Changing a nanobody's contacts with a PPC domain-containing protein

What is the target? It is a PPC domain-containing protein from Gammaproteobacteria, and the sequence shown may be only one domain of it.

Target sequence: MNSKEMGSGPVLVVGYQAGSDCGGLSESNLSADKGNWLHYSVEVPAGMSSLQVNIAGGSGDADLYVREGSQPTLSSYDCRPWVDGNEESCSIDNPAATSWHISIYGYSDFSGVSLNAQWQP

What is the binder? It is a nanobody, a single antibody domain of 120 residues, numbered here straight along the chain.

Starting design: QVQLQESGGGLVQPGGSLRLSCTASESISSFNAMGWYRQISGKERELVARITRRYGEIDYSDSVKGRFTITRDNTKNTVYLQMNSLKRGDTAVYYCNAESYSSSVFSSIWGQGTQVTVSS

Where does it sit? The site joins strand residues, among them Asp61, Asp63, Tyr77, Ser89, Ser91 and Asp93, to loop residues such as Arg80, Pro81, Trp82, Asp84 and Tyr107. It therefore offers negative charge, aromatic faces and one prominent positive charge. The structures and binding effects described here are all computed, and only experiments could confirm them. Each step is compared with the current lead, which at first is the starting design.

What's the likely effect of R54Y/Y55F? Both residues are in the binder's CDR2. Arg54 forms salt bridges with target Asp61 and Asp63 and lies against Trp82 and Tyr107; Tyr55 hydrogen-bonds to Asp84 and packs on Tyr107.
Result: Likely a loss in predicted binding, so the current lead stays. Neither new side chain is placed reliably. The pair gives up the positive charge facing the aspartates and replaces it with none, which probably matters.

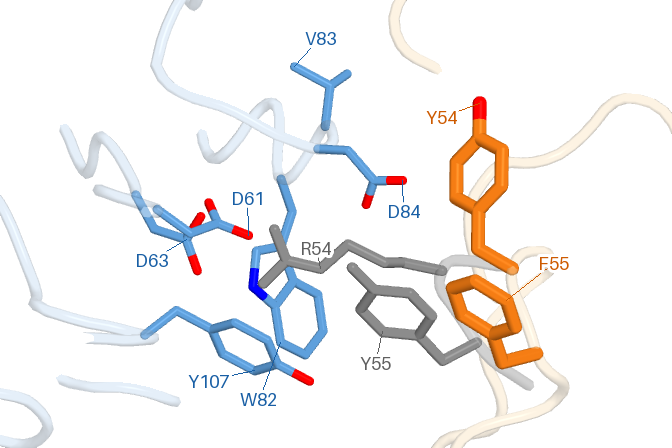
R54Y/Y55F laid onto the earlier pose, old side chains gray, new ones orange, and target residues including Asp61, Asp63, Trp82 and Tyr107 blue. In every panel, a dashed line is a polar contact in that particular model; the discussion ignores those that don't recur across predictions.

Assess whether Y55D/E99G damages predicted binding to the target. Tyr55 touches target Asp84 and Tyr107, as before. Glu99, in CDR3, hydrogen-bonds to Tyr77 and packs on it.
Result: It does; predicted binding suffers, and the current lead is kept. The model gives no dependable position for either replacement. Asp55 would bring negative charge to an already negative area, a likely problem, though the share due to E99G is unknown.

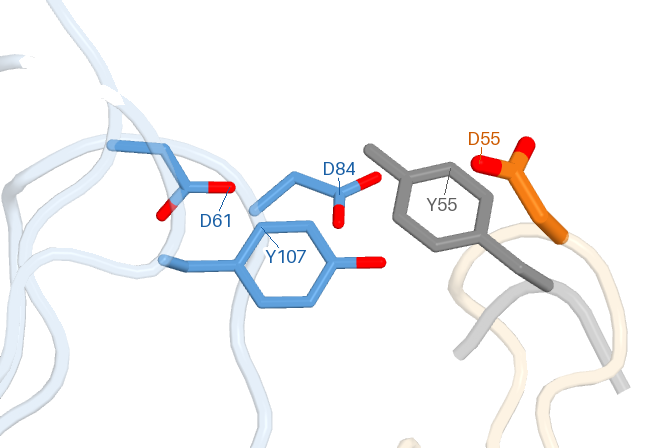
Y55D, with target Asp61, Asp84 and Tyr107 drawn.

Rate Y101K/F106A: helps, hurts, or neutral? Both positions are in CDR3. Tyr101 packs on target Pro81, Val83 and Ser89 and hydrogen-bonds to Ser89; Phe106 covers Tyr77, Asp78, Cys79 and Arg80.
Result: Hurts, by prediction. The current lead is unchanged. Where the new side chains go is uncertain, but two aromatic rings are lost at once, which likely weakens the packing. The step can't say which loss counts more.

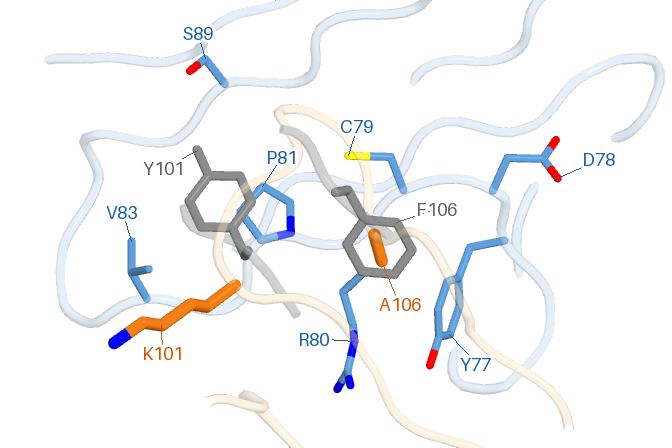
Y101K/F106A laid onto the earlier pose, with target Tyr77, Arg80, Pro81, Val83 and Ser89 among those drawn.

Answer with up, down, or flat: how does the N32W/A33G variant affect predicted binding? These are CDR1 neighbors. Asn32 hydrogen-bonds to the backbone of target Pro81, while Ala33 has no lasting contact.
Result: Down, so the current lead remains. Neither new residue has a trustworthy placement. Trp is bulkier and less polar than Asn, which may cost the contact at Pro81, but A33G could also contribute.

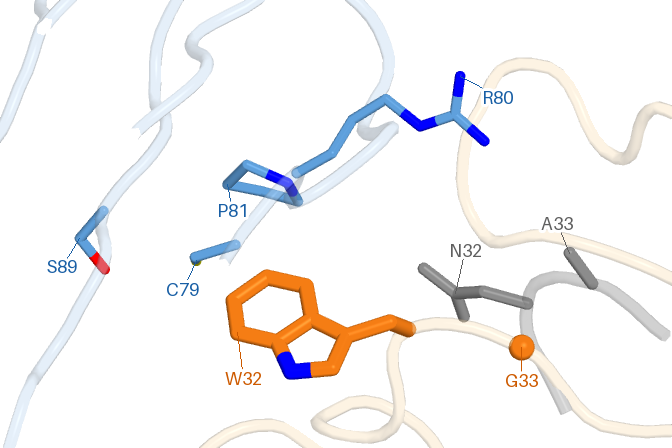
N32W/A33G, with target Cys79, Arg80, Pro81 and Ser89 drawn.

What's the likely effect of N32W/Y101F? Asn32 still holds the backbone of target Pro81. Tyr101 packs on Pro81, Val83 and Ser89, and hydrogen-bonds to both the backbone and side chain of Ser89.
Result: Likely a loss in predicted binding; the current lead stands. The modelled positions are again too unsure to read. Phe keeps the ring of Tyr but not its hydroxyl, so lost hydrogen bonding is a plausible part of the cost.

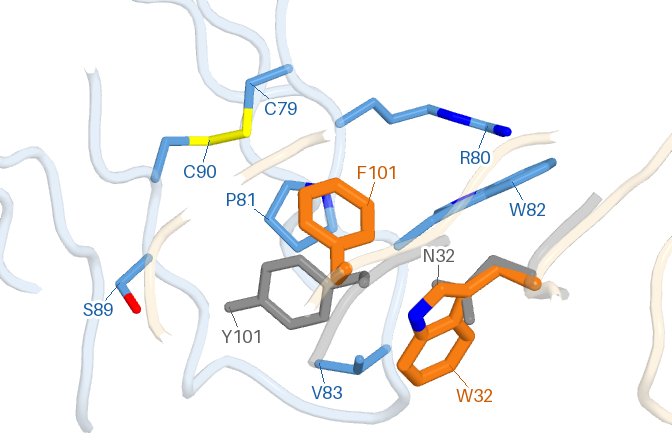
N32W/Y101F laid onto the earlier pose, with target Pro81, Trp82, Val83 and Ser89 among those drawn.

Assess whether V105R damages predicted binding to the target. Val105 is in CDR3 and makes no steady contact with the target.
Result: It doesn't; predicted binding improves, and V105R joins the current lead. Arg105 forms a salt bridge with target Asp93. Nearby, Ser104 now packs on Ser89, while Tyr101 loses its hydrogen bond to the Ser89 side chain. The new pairing of opposite charges probably outweighs that loss.

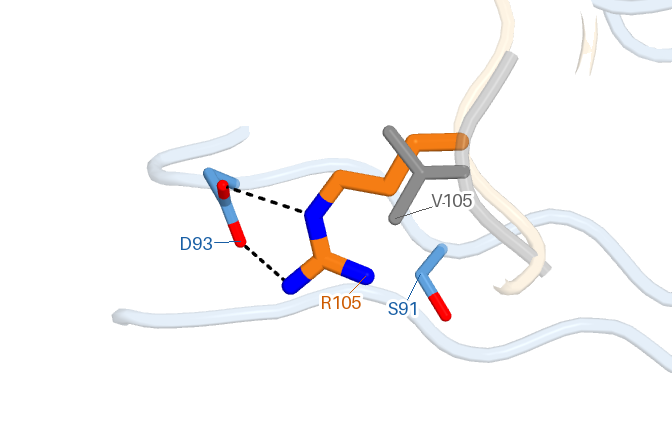
V105R, with target Ser91 and Asp93 drawn.

Rate R105G/F106H: helps, hurts, or neutral? Arg105 holds target Asp93 by a salt bridge, and Phe106 packs across Tyr77, Asp78, Cys79 and Arg80.
Result: Hurts, and by a large predicted margin. The current lead keeps Arg105 and Phe106. No clear placement emerges for the new pair. Gly has no charge to offer Asp93, and His is more polar than Phe; either could contribute.

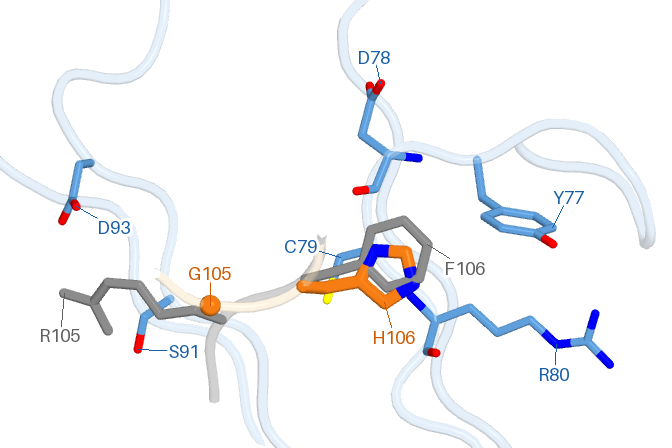
R105G/F106H laid onto the earlier pose, with target Tyr77, Arg80, Ser91 and Asp93 among those drawn.

Answer with up, down, or flat: how does the R54Y/Y55R variant affect predicted binding? In the current lead, Arg54 forms salt bridges with target Asp61, Asp63 and Asp84 and packs on Trp82 and Tyr107. Tyr55 has only marginal contact with Asp84 and Tyr107.
Result: Up, and both changes are carried forward. Arg55 takes over the three salt bridges and packs on Tyr107, despite lying near the like-charged Arg80. Tyr54 packs on Trp82. Asn32 also shifts from the Pro81 backbone to Trp82, and Glu99 gains a hydrogen bond to Trp82. Keeping the positive charge while adding an aromatic contact likely helps.

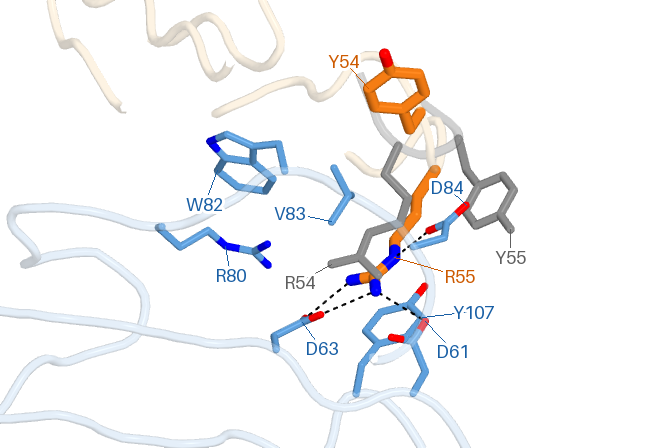
R54Y/Y55R, with target Asp61, Asp63, Trp82, Asp84 and Tyr107 among those drawn.

What's the likely effect of S104G? Ser104, in CDR3, hydrogen-bonds to target Ser89 and packs on it, and pairs backbone to backbone with Ser91.
Result: Likely no real change in predicted binding, so the current lead keeps Ser104. Gly104 loses the Ser89 contacts but retains the backbone pairing, and Arg105 now packs on Ser91. These shifts may roughly cancel.

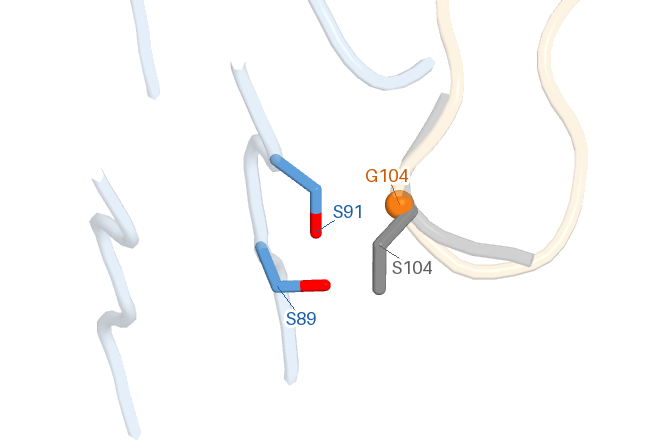
S104G, with target Ser89 and Ser91 drawn.

Assess whether R55N/S104G damages predicted binding to the target. Arg55 bridges to target Asp61, Asp63 and Asp84 and packs on Tyr107. Ser104 has the Ser89 and Ser91 contacts just described.
Result: It does; predicted binding suffers greatly, and the current lead stays. Neither replacement is confidently placed. Since S104G alone is about neutral, R55N is the likely source of the harm: Asn carries no charge to answer the aspartates.

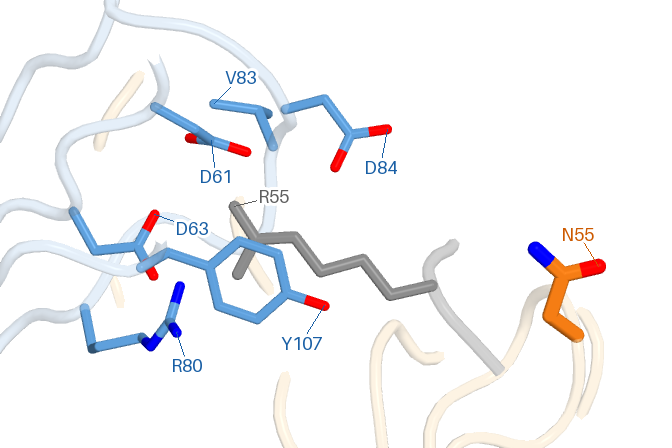
R55N laid onto the earlier pose, with target Asp61, Asp63, Asp84 and Tyr107 among those drawn.

Rate T52I/S104G: helps, hurts, or neutral? Thr52, in CDR2, packs on target Trp82. Ser104 again touches Ser89 and pairs with the Ser91 backbone.
Result: Helps, by prediction, and both changes enter the current lead. Ile52 still packs on Trp82; Gly104 keeps the backbone pairing, and Arg105 packs on Ser91. With S104G roughly neutral alone, the gain points to T52I, perhaps because Ile is more hydrophobic than Thr.

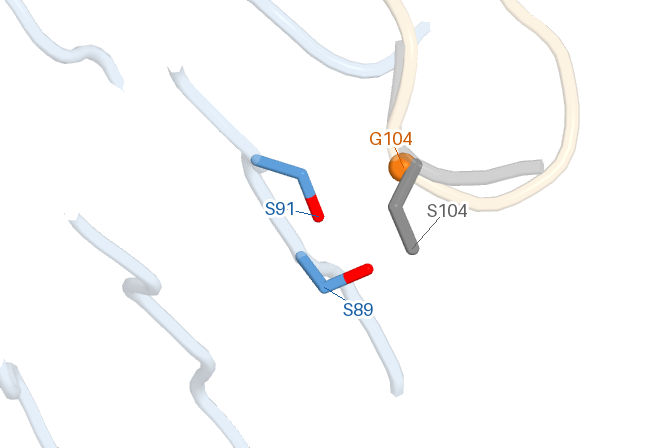
S104G, with target Ser89 and Ser91 drawn.

Answer with up, down, or flat: how does the Y54K/F106V variant affect predicted binding? Tyr54 hydrogen-bonds to target Arg80 and packs on Trp82, Val83 and Asp84. Phe106 packs on Tyr77, Asp78, Cys79 and Arg80.
Result: Down, by a wide margin; the current lead holds. The new contacts can't be read with confidence. Both changes remove an aromatic ring, a likely cost, but their separate effects are unknown.

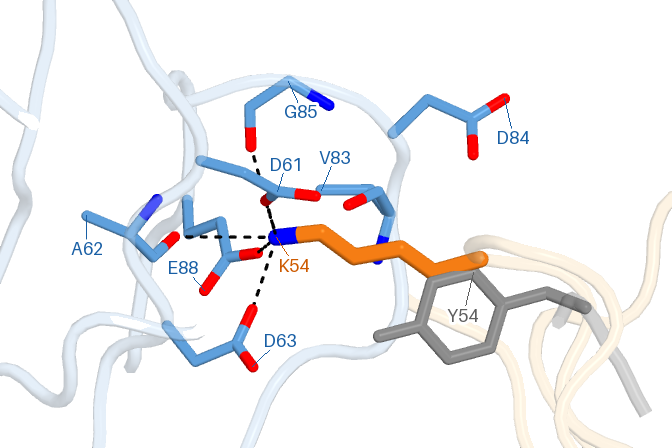
Y54K, with target Asp61, Asp63, Val83 and Asp84 among those drawn.

What's the likely effect of R55M/F106W? Arg55 makes the salt bridges to target Asp61, Asp63 and Asp84, and Phe106 packs from Tyr77 to Arg80.
Result: Likely a large loss in predicted binding, leaving the current lead in place. Trp106 keeps all of Phe106's packing and adds a hydrogen bond to the Arg80 backbone, but Met55 has no steady contact. The missing charge at 55 is the likelier cause, though F106W isn't tested alone.

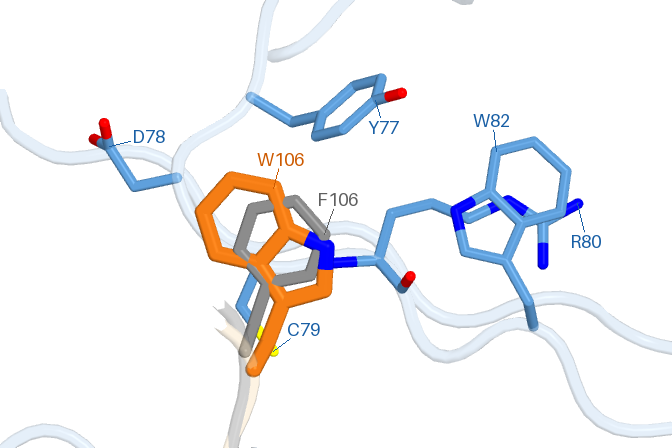
F106W, with target Tyr77, Asp78, Cys79, Arg80 and Trp82 drawn.

Assess whether N32L damages predicted binding to the target. Asn32 now packs on target Trp82.
Result: It does; predicted binding suffers greatly, and the current lead keeps Asn32. Leu32 packs on both Pro81 and Trp82, yet Glu99 loses its hydrogen bond to Trp82. Losing a polar side chain may matter, but these contacts don't fully explain so large a drop.

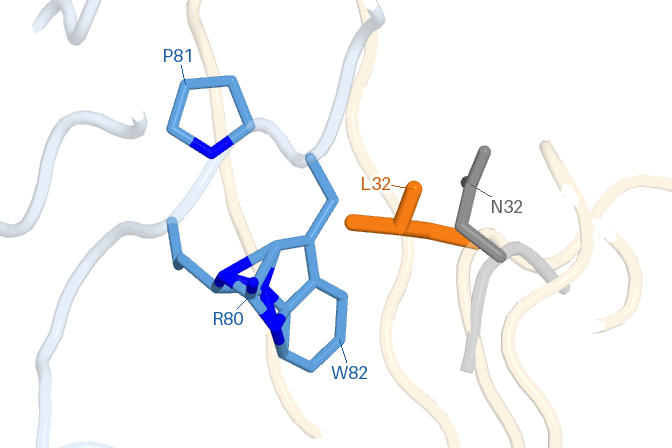
N32L, with target Arg80, Pro81 and Trp82 drawn.

Rate I52M/E99L: helps, hurts, or neutral? Ile52 packs on target Trp82. Glu99 hydrogen-bonds to Tyr77 and Trp82 and packs on Tyr77.
Result: Hurts, with a large predicted drop; the current lead is retained. Neither side chain settles into a reliable position. Leu can't replace the hydrogen bonds of Glu99, a probable cost, while the part played by I52M stays open.

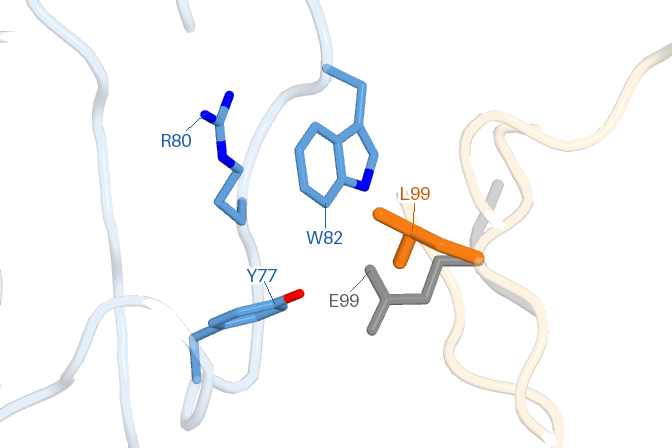
E99L laid onto the earlier pose, with target Tyr77, Arg80 and Trp82 drawn.

Answer with up, down, or flat: how does the Y101M/G104S variant affect predicted binding? Tyr101 packs on target Pro81 and Val83 and hydrogen-bonds to the Ser89 backbone and side chain. Gly104 pairs backbone to backbone with Ser91.
Result: Down, and far down, so the current lead stays. Met101 keeps only the Pro81 contact. Ser104 packs on Ser89 and keeps the Ser91 pairing, and Asn32 gains a hydrogen bond to the Trp82 backbone. Losing Tyr101's hydrogen bonds is the likely main cost, though the two changes aren't separated.

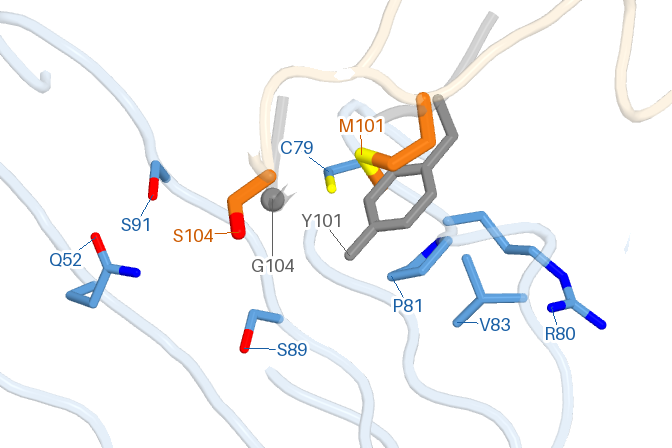
Y101M/G104S, with target Arg80, Pro81, Val83, Ser89 and Ser91 among those drawn.

Which design ends as the overall best? It is the one carrying T52I, R54Y, Y55R, S104G and V105R, predicted to bind far better than the start.

Final design: QVQLQESGGGLVQPGGSLRLSCTASESISSFNAMGWYRQISGKERELVARIIRYRGEIDYSDSVKGRFTITRDNTKNTVYLQMNSLKRGDTAVYYCNAESYSSGRFSSIWGQGTQVTVSS

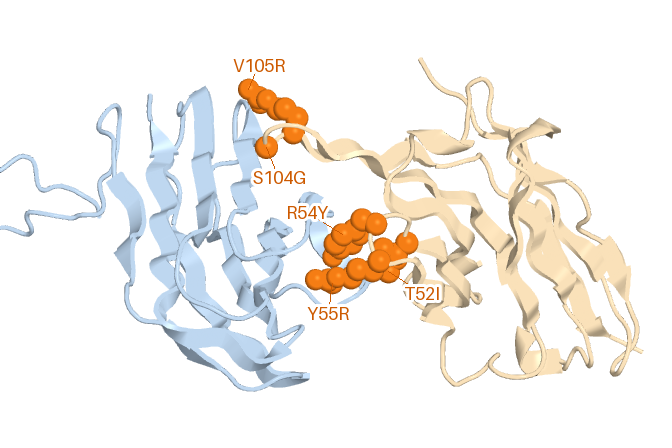
The whole final complex, target pale blue and binder pale orange, with side chains that differ from the start as orange spheres.

What does this target want from a binder? The predictions favor positive charge where the target is acidic: Arg55 facing Asp61, Asp63 and Asp84, and Arg105 facing Asp93. Arg55 works here alongside Tyr54, which meets Trp82 and Arg80; uncharged or acidic choices at 55 all come with losses, some of them in shared steps. At 52, a hydrophobic Ile against Trp82 looks favorable.

In CDR3, the predictions favor keeping Phe106 over Tyr77 to Arg80, Tyr101 for Pro81, Val83 and Ser89, and Glu99 for Tyr77 and Trp82. Every replacement tried at these three positions ranks worse, but always with a second change, so their individual weight is uncertain. Asn32 is better supported, since N32L alone is predicted to be very harmful. Position 104 tolerates Gly, probably because its backbone pairing with Ser91 survives. The main things to avoid are leaving the aspartates without a positive partner, adding negative charge beside them, and assuming that more packing always means better predicted binding.